User: The target is an anti-sigma factor antagonist from Bacteroidales.

Target sequence: MEIEILKEDNKLRIIPKGRLDTSAATEFDSKVASAGEKIDTDVEIDCHELEYISSSGLRSFISILKKARENDKKVTVNGLTPQLKSIFDMTGFSKLFNI

Starting antibody Fv, each chain numbered sequentially: VH: DVHLQESGPGLVKPSQSLSLTCYVTGYSITNSALWTWIRQFPGNKLEWMGYILYFGATFYNPSLKNRISITRDTSKNQFFLKLNSVTAEDTASYYCAAELFRSGGGMDYWGQGTTLTVSS VL: QIVLTQSPAIMSASPGEKVTLTCSASSTISTSRMYWYQQKPGSSPKLWIYSASNLASGVPARFSGSGSGTSYSLTISSLEAEDGASYFCHQSSWGSETFGGGTKLEIK

Backbone model:
């Protein structure tokens, strides 16, 4: 699991790569927290290289969403595979992330 | 079929907390849904208060932050609303509702509502 | 936060008439996140239209929904007496859950 985090002018871009399983979710949360203790910009989660996401990984996305909404910021999720998009649809995450 | 029913005290004094229970039958609250509280003021205006997800995460209307808490008891298949520091402006009919995930969404199921009055 | 405006607050029409109710948004919303609810006096709201144009289960075919961007409507092609109710639009874009003020449709 590799995670790339880019701070741009008005956007935090988070790029998870590979498998966001239970153990990877802990590392993901730590790296996101290190990039910004509060989310004070809009966030893009670029999932083009995301192959798998566990329930723990989904909760990590929810944590980002909650922090962003506390500061009135939007979270965009893009690049989901059809299989992952189906998971987001069935779990209600498509509504939460406005996909 | 999913059935929701609200229960609460009917009357609460100013500065106290209101507490409501939503009883859910025919569907587990741990199944994929948004478990939602909505209120309707005199004059018919509807306000979304917040929801608790089937895995326990909560989202609240920012206008109610610091006063609202939504919790659940999965063993009883119930979810709860607590609103602190109430005033007369909190007098309303309170509904619980469920949004089951399907194409398009929307609050498919509503309780009958319970009126809650804040008065001295 | 997105504000939904429904005007007028009260509308009267006769059976057989075509009726159109409107809902305006303060900013662009997704059609997939636009809903309509019907509420009769003494009852809770019922989901009537979802994703701007899809009828909920049991809703008569004389109802339709349309719109995009900031402008949405609910149309009843030929009004029946049982259609007298309040109608509310609702949007859920970007974690903002808001309702319009409602239009009470009265049957003459």
């Amino acid at each position: 699991m590799e995670i790339e985090i880019l701070k741009e002018d008005n956007k935090l871009r988070i790029i998870p790569k590979g498998r966001l399983d239970t153990s990877a979710a802990t590392e993901f949360d730590s790296k996101v927290a290190s990039a910004g203790e509060k989310i004070d910009t809009d966030v893009e989660i670029d999932c083009h290289e995301l192959e798998y996401i566990s329930s723990s990984g989904l909760r990590s996305f929810i944590s980002i969403l909650k922090k962003a909404r506390e500061n009135d910021k939007k979270v965009t999720v893009n690049g989901l595979t059809p299989q992952l998009k189906s998971i987001f649809d069935m779990t209600g995450f498509s509504k939460l992330f406005n996909i | 079929d999913v059935h929701l029913q609200e229960s609460g005290p009917g009357l609460v004094k100013p500065s106290q907390s209101l507490s409501l229970t939503c009883y859910v039958t025919g569907y587990s609250i741990t199944n994929s849904a948004l478990w939602t509280w909505i209120r309707q003021f005199p004059g018919n205006k509807l306000e979304w208060m917040g929801y608790i997800l089937y895995f326990g995460a909560t989202f609240y209307n920012p206008s109610l932050k610091n006063r609202i808490s939504i919790t659940r008891d999965t063993s009883k298949n119930q979810f709860f609303l607590k609103l602190n520091s109430v005033t007369a402006e909190d007098t309303a009919s309170y509904y619980c509702a469920a949004e089951l995930f399907r194409s398009g969404g929307g609050m498919d199921y509503w309780g009958q509502g319970t009126t809650l009055t804040v008065s001295s | 936060q997105i504000v939904l405006t429904q005007s007028p607050a009260i509308m009267s029409a006769s059976p057989g008439e075509k009726v159109t109710l409107t809902c305006s948004a303060s900013s662009t919303i997704s059609t997939s996140r636009m809903y309509w609810y019907q509420q009769k006096p003494g009852s809770s709201p019922k989901l009537w239209i979802y994703s701007a144009s899809n009828l909920a289960s049991g809703v008569p075919a004389r109802f339709s929904g349309s719109g995009s961007g900031t402008s949405y409507s609910l149309t009843i092609s030929s009004l029946e007496a049982e259609d007298g109710a309040s109608y509310f639009c609702h949007q859920s874009s970007w974690g903002s859950e808001t309702f319009g003020g409602g239009t009470k449709l009265e049957i003459k």

Model: All structures and outcomes here are predictions, with no binding measured.

User: Any predicted binding benefit from heavy A57D and S103L with light R33Y? Heavy A57 grazes target I62, heavy S103 has no steady contact, and light R33 meets target S94 and K95.

Model: Yes, a predicted benefit, so all three are kept. Light Y33 hydrogen-bonds to the target backbone at S94, K95 and I99 and rests against N98, while heavy D57 replaces heavy F55 against target I62. Tyrosine plausibly helps by combining a broad ring with hydrogen bonding, though no mutation is isolated.

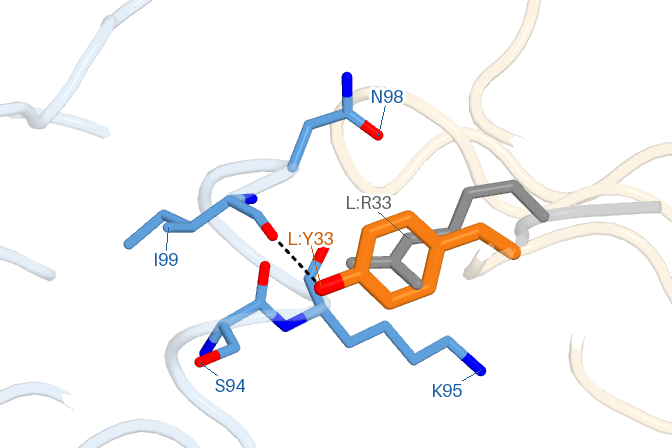
Light R33Y, old side chain gray and new orange, with target S94, K95, N98 and I99 in blue. The close-ups each come from a single predicted structure, whose polar contacts are dashed; the text goes by what most predictions agree on, which may be fewer bonds.

User: Is it true that heavy S32F and Y51W with light W94K would leave modelled binding unaffected? The originals contact target M90, L96, and K74 plus N98, respectively.

Model: Yes, predicted binding is essentially unaffected, and none is kept. Heavy F32 meets target T91, and heavy W51 retains target L96. Light K94 bonds to target N98 but sits near target K74, where repulsion may offset any gain.

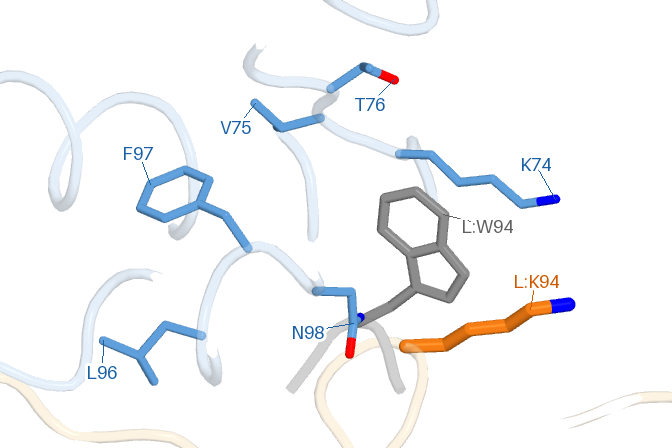
Light W94K with target K74 and N98.

User: Does heavy F101Y with light Y33R lose or gain computed affinity? Heavy F101 lies against target T91 and G92, and light Y33 holds the target backbone.

Model: It loses a great deal of predicted affinity. Heavy Y101 loses steady contact, and light R33 drops the bonds to target K95 and I99. Either loss could be responsible.

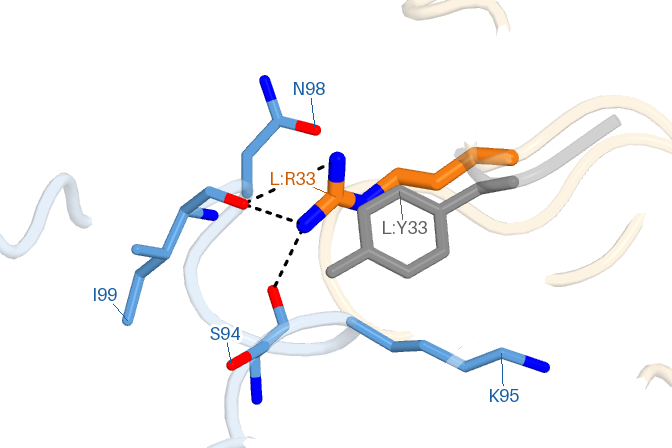
Light Y33R with target S94, K95, N98 and I99.

User: Would heavy L53V and F101Q with light G95W be predicted to bind better or worse? Heavy L53 brushes target I62 and L96, heavy F101 covers target T91 and G92, and light G95's backbone bonds to target R69.

Model: Far worse than the best design so far, by prediction. The antibody cannot be placed reliably, so contacts offer no explanation.

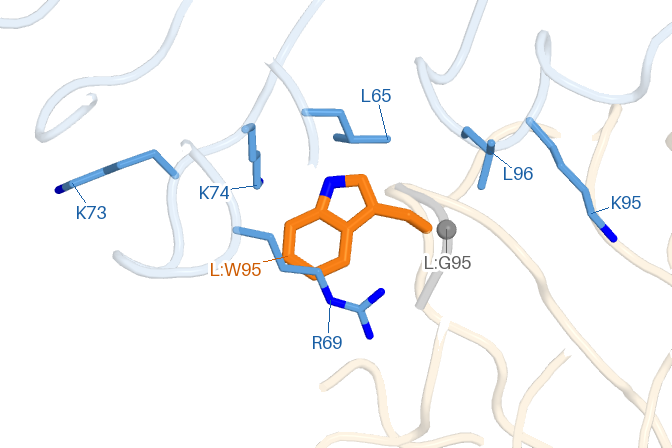
Light G95W with target L65, R69 and L96.

User: Does modelled binding improve with heavy T58I and F101L plus light S92M and S93M? In order, the originals touch target K66, T91 and G92, K95, and, faintly, N98.

Model: No, predicted binding declines. The methionines contact target K95 and N98, but heavy I58 loses the bond to target K66 and heavy L101 leaves target T91. Those losses may outweigh the new contacts.

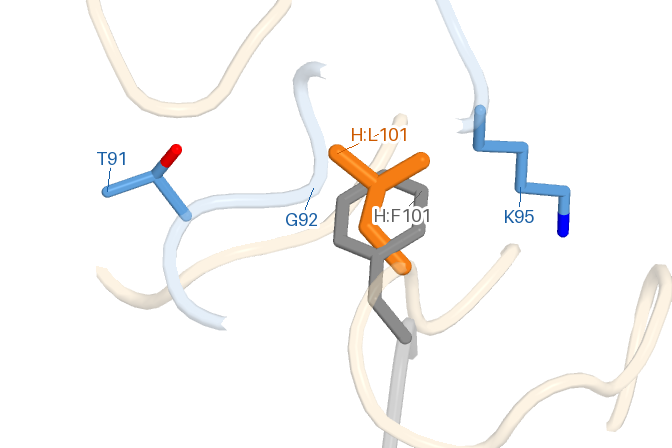
Heavy F101L with target T91, G92 and K95, the old binder overlaid on the new pose.

User: Would heavy Y54F and F101W with light Y33D make the binder better? Both heavy residues contact target T91, and light Y33 bonds to target S94, K95 and I99.

Model: Probably not; it is predicted to be far worse. No dependable arrangement emerges, though removing both hydrogen-bonding tyrosines is a possible cause.

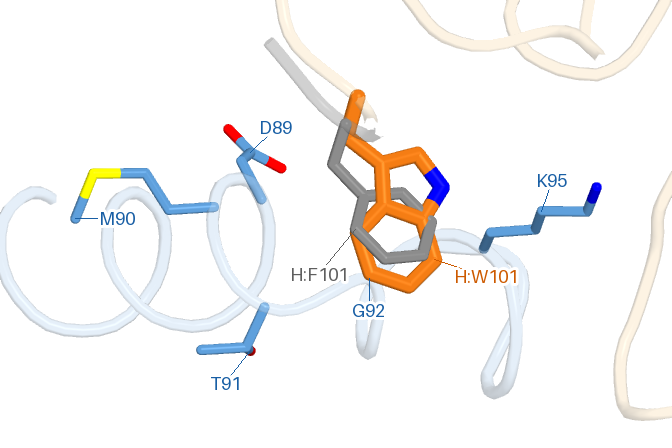
Heavy F101W overlaid on the earlier pose, with target M90, T91 and G92.

User: Any benefit from heavy F101L with light Y33Q? These replace the rings against target T91 and G92 and against S94, K95 and N98.

Model: None; the pair is a predicted liability. Heavy L101 keeps only target G92, and light Q33 only target N98. The smaller side chains probably cover this surface less well.

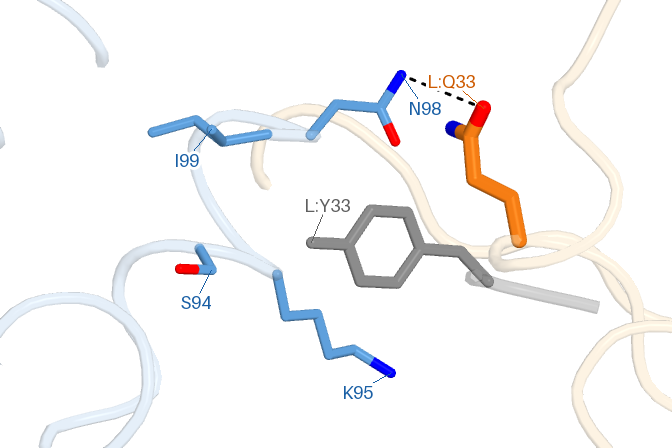
Light Y33Q with target S94, K95, N98 and I99.

User: Would heavy M107L and D108A with light W94Q and S96L leave computed binding unaffected? Only light W94 has steady contacts, with target K74 and N98.

Model: No, predicted binding rises, and all four carry forward. Light Q94 nestles among target L65, R69, K74 and V75, hydrogen-bonding to V75's backbone, while neighboring loop backbone bonds to target L96 and N98. Light L96 skims target R69, and the heavy pair stays out of contact. A slimmer, polar glutamine may let the loop settle closer.

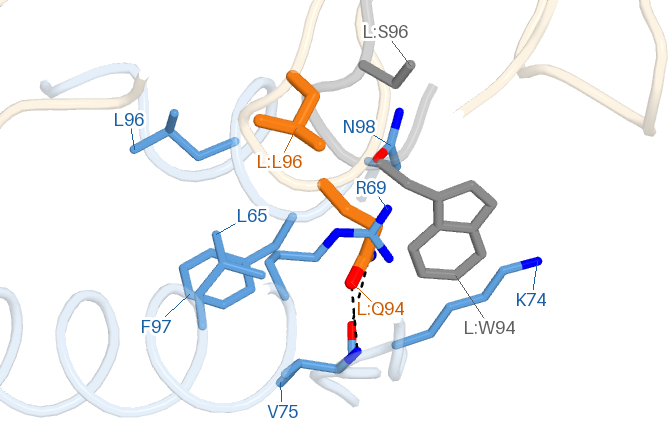
Light W94Q and S96L with target L65, R69, K74 and V75.

User: Does heavy F55S with light Y33K and S92T lose or gain predicted affinity? Heavy F55 sits against target R59, I62 and F93, and both light residues contact target K95 and N98.

Model: Modelled affinity falls sharply. Heavy S55 loses contact, light K33 bonds to target F97 instead of I99, and light T92 loses target N98. Serine probably cannot cover the largely hydrophobic patch beneath the phenylalanine.

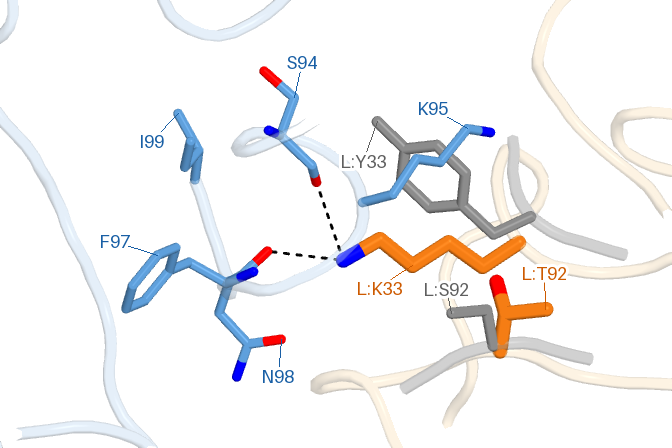
Light Y33K and S92T with target S94, K95, F97 and N98.

User: Would the design with heavy S32M and R102P be expected to bind better or worse? The serine just reaches target M90 and T91, and the arginine has no steady contact.

Model: Better than the best design so far, as computed, so both stay. Heavy M32 lies against target M90 and T91, although heavy F101 leaves the latter. Heavy P102 makes no steady contact. Added nonpolar contact or a stiffer loop could explain the gain.

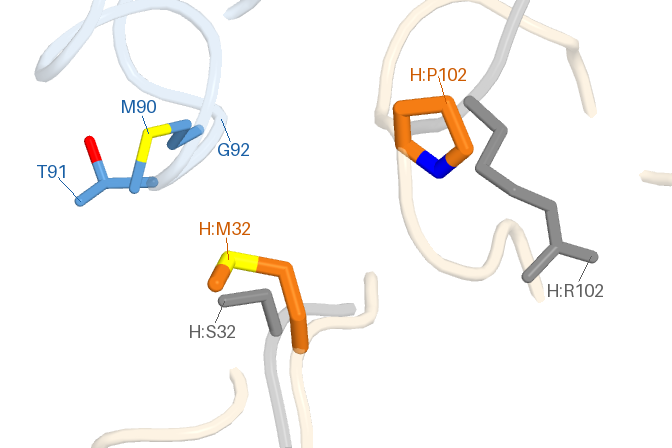
Heavy S32M and R102P with target M90, T91 and G92.

User: Does modelled binding improve with heavy T58S, F59Y and L103V plus light S30Y? Heavy T58 bonds to target K66, heavy F59 covers target I62, L65 and K66, heavy L103 now meets target G92 and K95, and light S30 grazes target N98.

Model: No, predicted binding declines steeply. Heavy S58 loses its bond, and heavy Y59 trades target I62 and L65 for R69 and L96. Heavy V103 keeps its contacts and light Y30 leans on target N98, so a loosened hold on the helix seems the likelier cause.

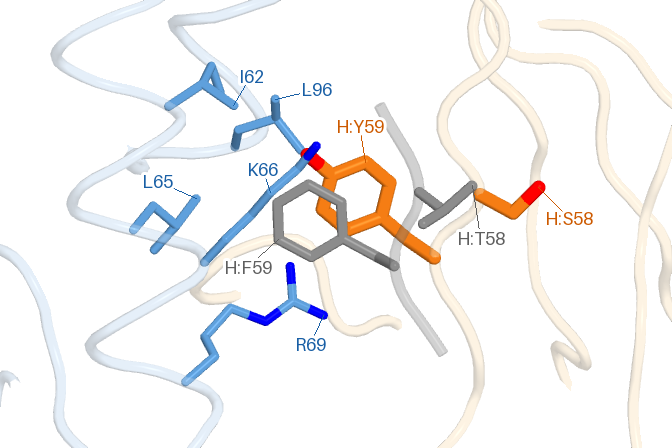
Heavy F59Y and T58S with target I62, L65, K66 and R69.

User: Would light S92L, S93D and G95P make the binder better? Light S92 and G95 bond through their backbones to target N98 and L96, while light S93 brushes target R69 and N98.

Model: Probably not; the prediction is worse. Light D93 forms salt bridges with target R69 and K74, but both backbone bonds vanish and light Q94 loses much of its packing. Proline, lacking a backbone NH, may disrupt the loop's fit.

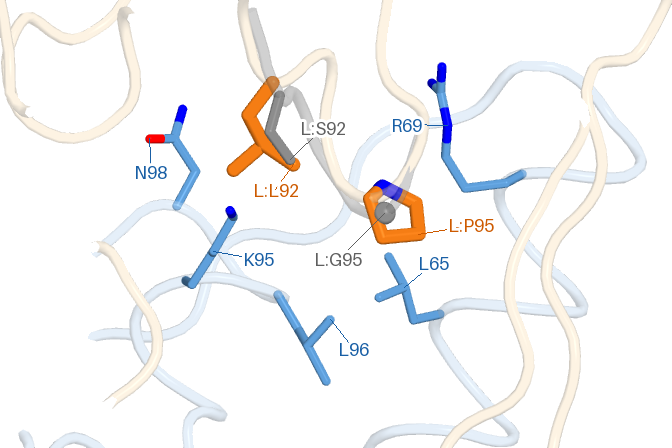
Light G95P and S92L with target L65, R69, L96 and N98.

User: Any benefit from light Y33K, S92E and Q94W? All three originals touch target N98, and light Q94 also bonds to target V75.

Model: None; predicted binding weakens. Light K33 preserves the tyrosine's contacts, and light E92 takes over light E97's salt bridge to target K95. Light W94 reaches target T76 and F97 but loses L65 and V75, perhaps the costly change.

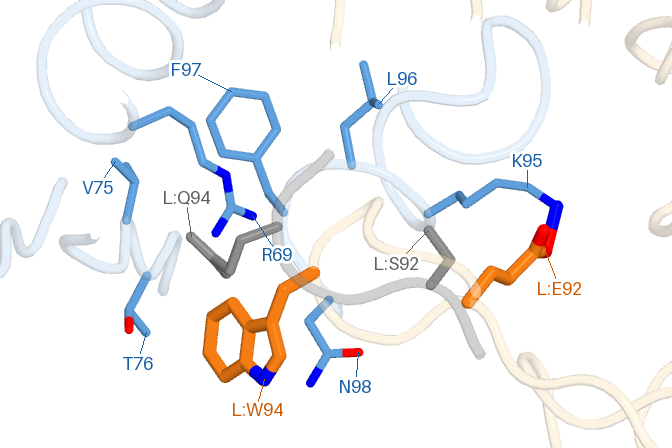
Light Q94W and S92E with target V75, T76, K95 and N98.

User: Is it true that heavy M32I, L34A and G104K would leave predicted binding unaffected? Heavy M32 contacts target M90 and T91. Heavy L34 rests on target K95, which heavy G104 grazes.

Model: No, binding is expected to rise, and all three are kept. Heavy I32 only brushes its partners, and the other two lack steady contacts. Heavy F55 regains target I62 and light Y33 settles against target S94, suggesting an indirect gain.

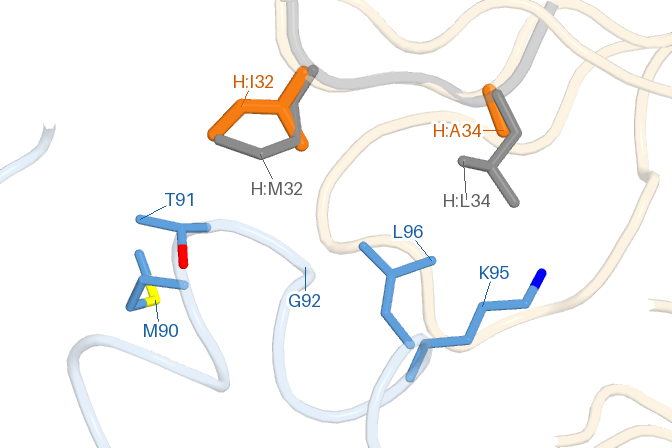
Heavy M32I and L34A with target M90, T91 and K95.

User: Do heavy L53V and L103I with light Y35W lose or gain computed affinity? The originals touch target L96, G92 and, lightly, K95, respectively.

Model: They lose predicted affinity. Both heavy positions lose contact, while light W35 still only skims target K95. Side chains branching nearer the backbone may lack leucine's reach.

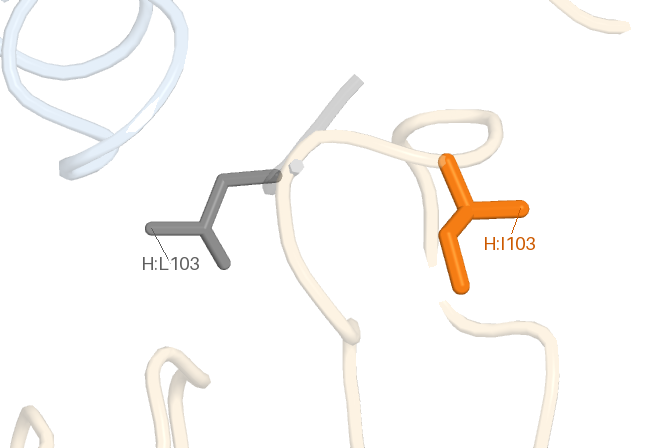
Heavy L103I, the old binder overlaid on the new pose, with no target residue near enough to draw.

User: Which design is best overall?

Model: It carries heavy S32I, L34A, A57D, R102P, S103L, G104K, M107L and D108A with light R33Y, W94Q and S96L. It is predicted to bind far better than the start, with a confidently modelled interface.

Final sequence: VH: DVHLQESGPGLVKPSQSLSLTCYVTGYSITNIAAWTWIRQFPGNKLEWMGYILYFGDTFYNPSLKNRISITRDTSKNQFFLKLNSVTAEDTASYYCAAELFPLKGGLAYWGQGTTLTVSS VL: QIVLTQSPAIMSASPGEKVTLTCSASSTISTSYMYWYQQKPGSSPKLWIYSASNLASGVPARFSGSGSGTSYSLTISSLEAEDGASYFCHQSSQGLETFGGGTKLEIK

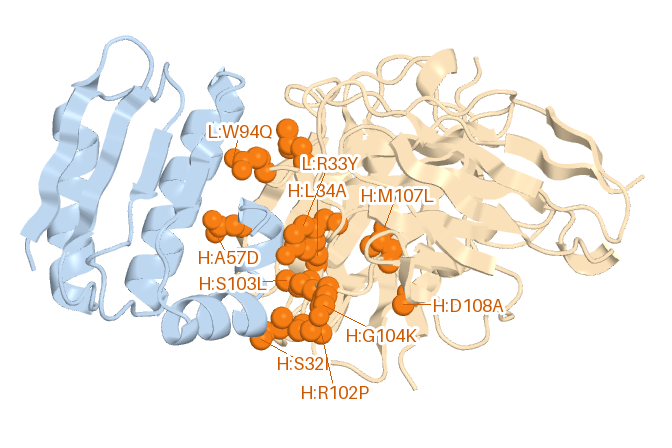
The final complex, target pale blue and binder pale orange, with mutated side chains as orange spheres.

User: What does this target want from a binder?

Model: The predictions favor nonpolar rings against the target helix spanning R59 to K66, supplied by heavy F55 and F59. They also favor hydrogen bonds to exposed target backbone: heavy Y54 to T91, light Y33 to S94, K95 and I99, and light Q94 to V75. Hydrophobic heavy L53, F101 and L103 cover target L96, M90 and G92, while acidic heavy E99 and light E97 pair with target K95.

They disfavor designs that replace those rings, swap the contacting leucines for valine or isoleucine, or disturb the backbone bonds of heavy T58 and light S92 and G95, even in exchange for salt bridges. Because every design combines mutations, each single-position preference remains an inference.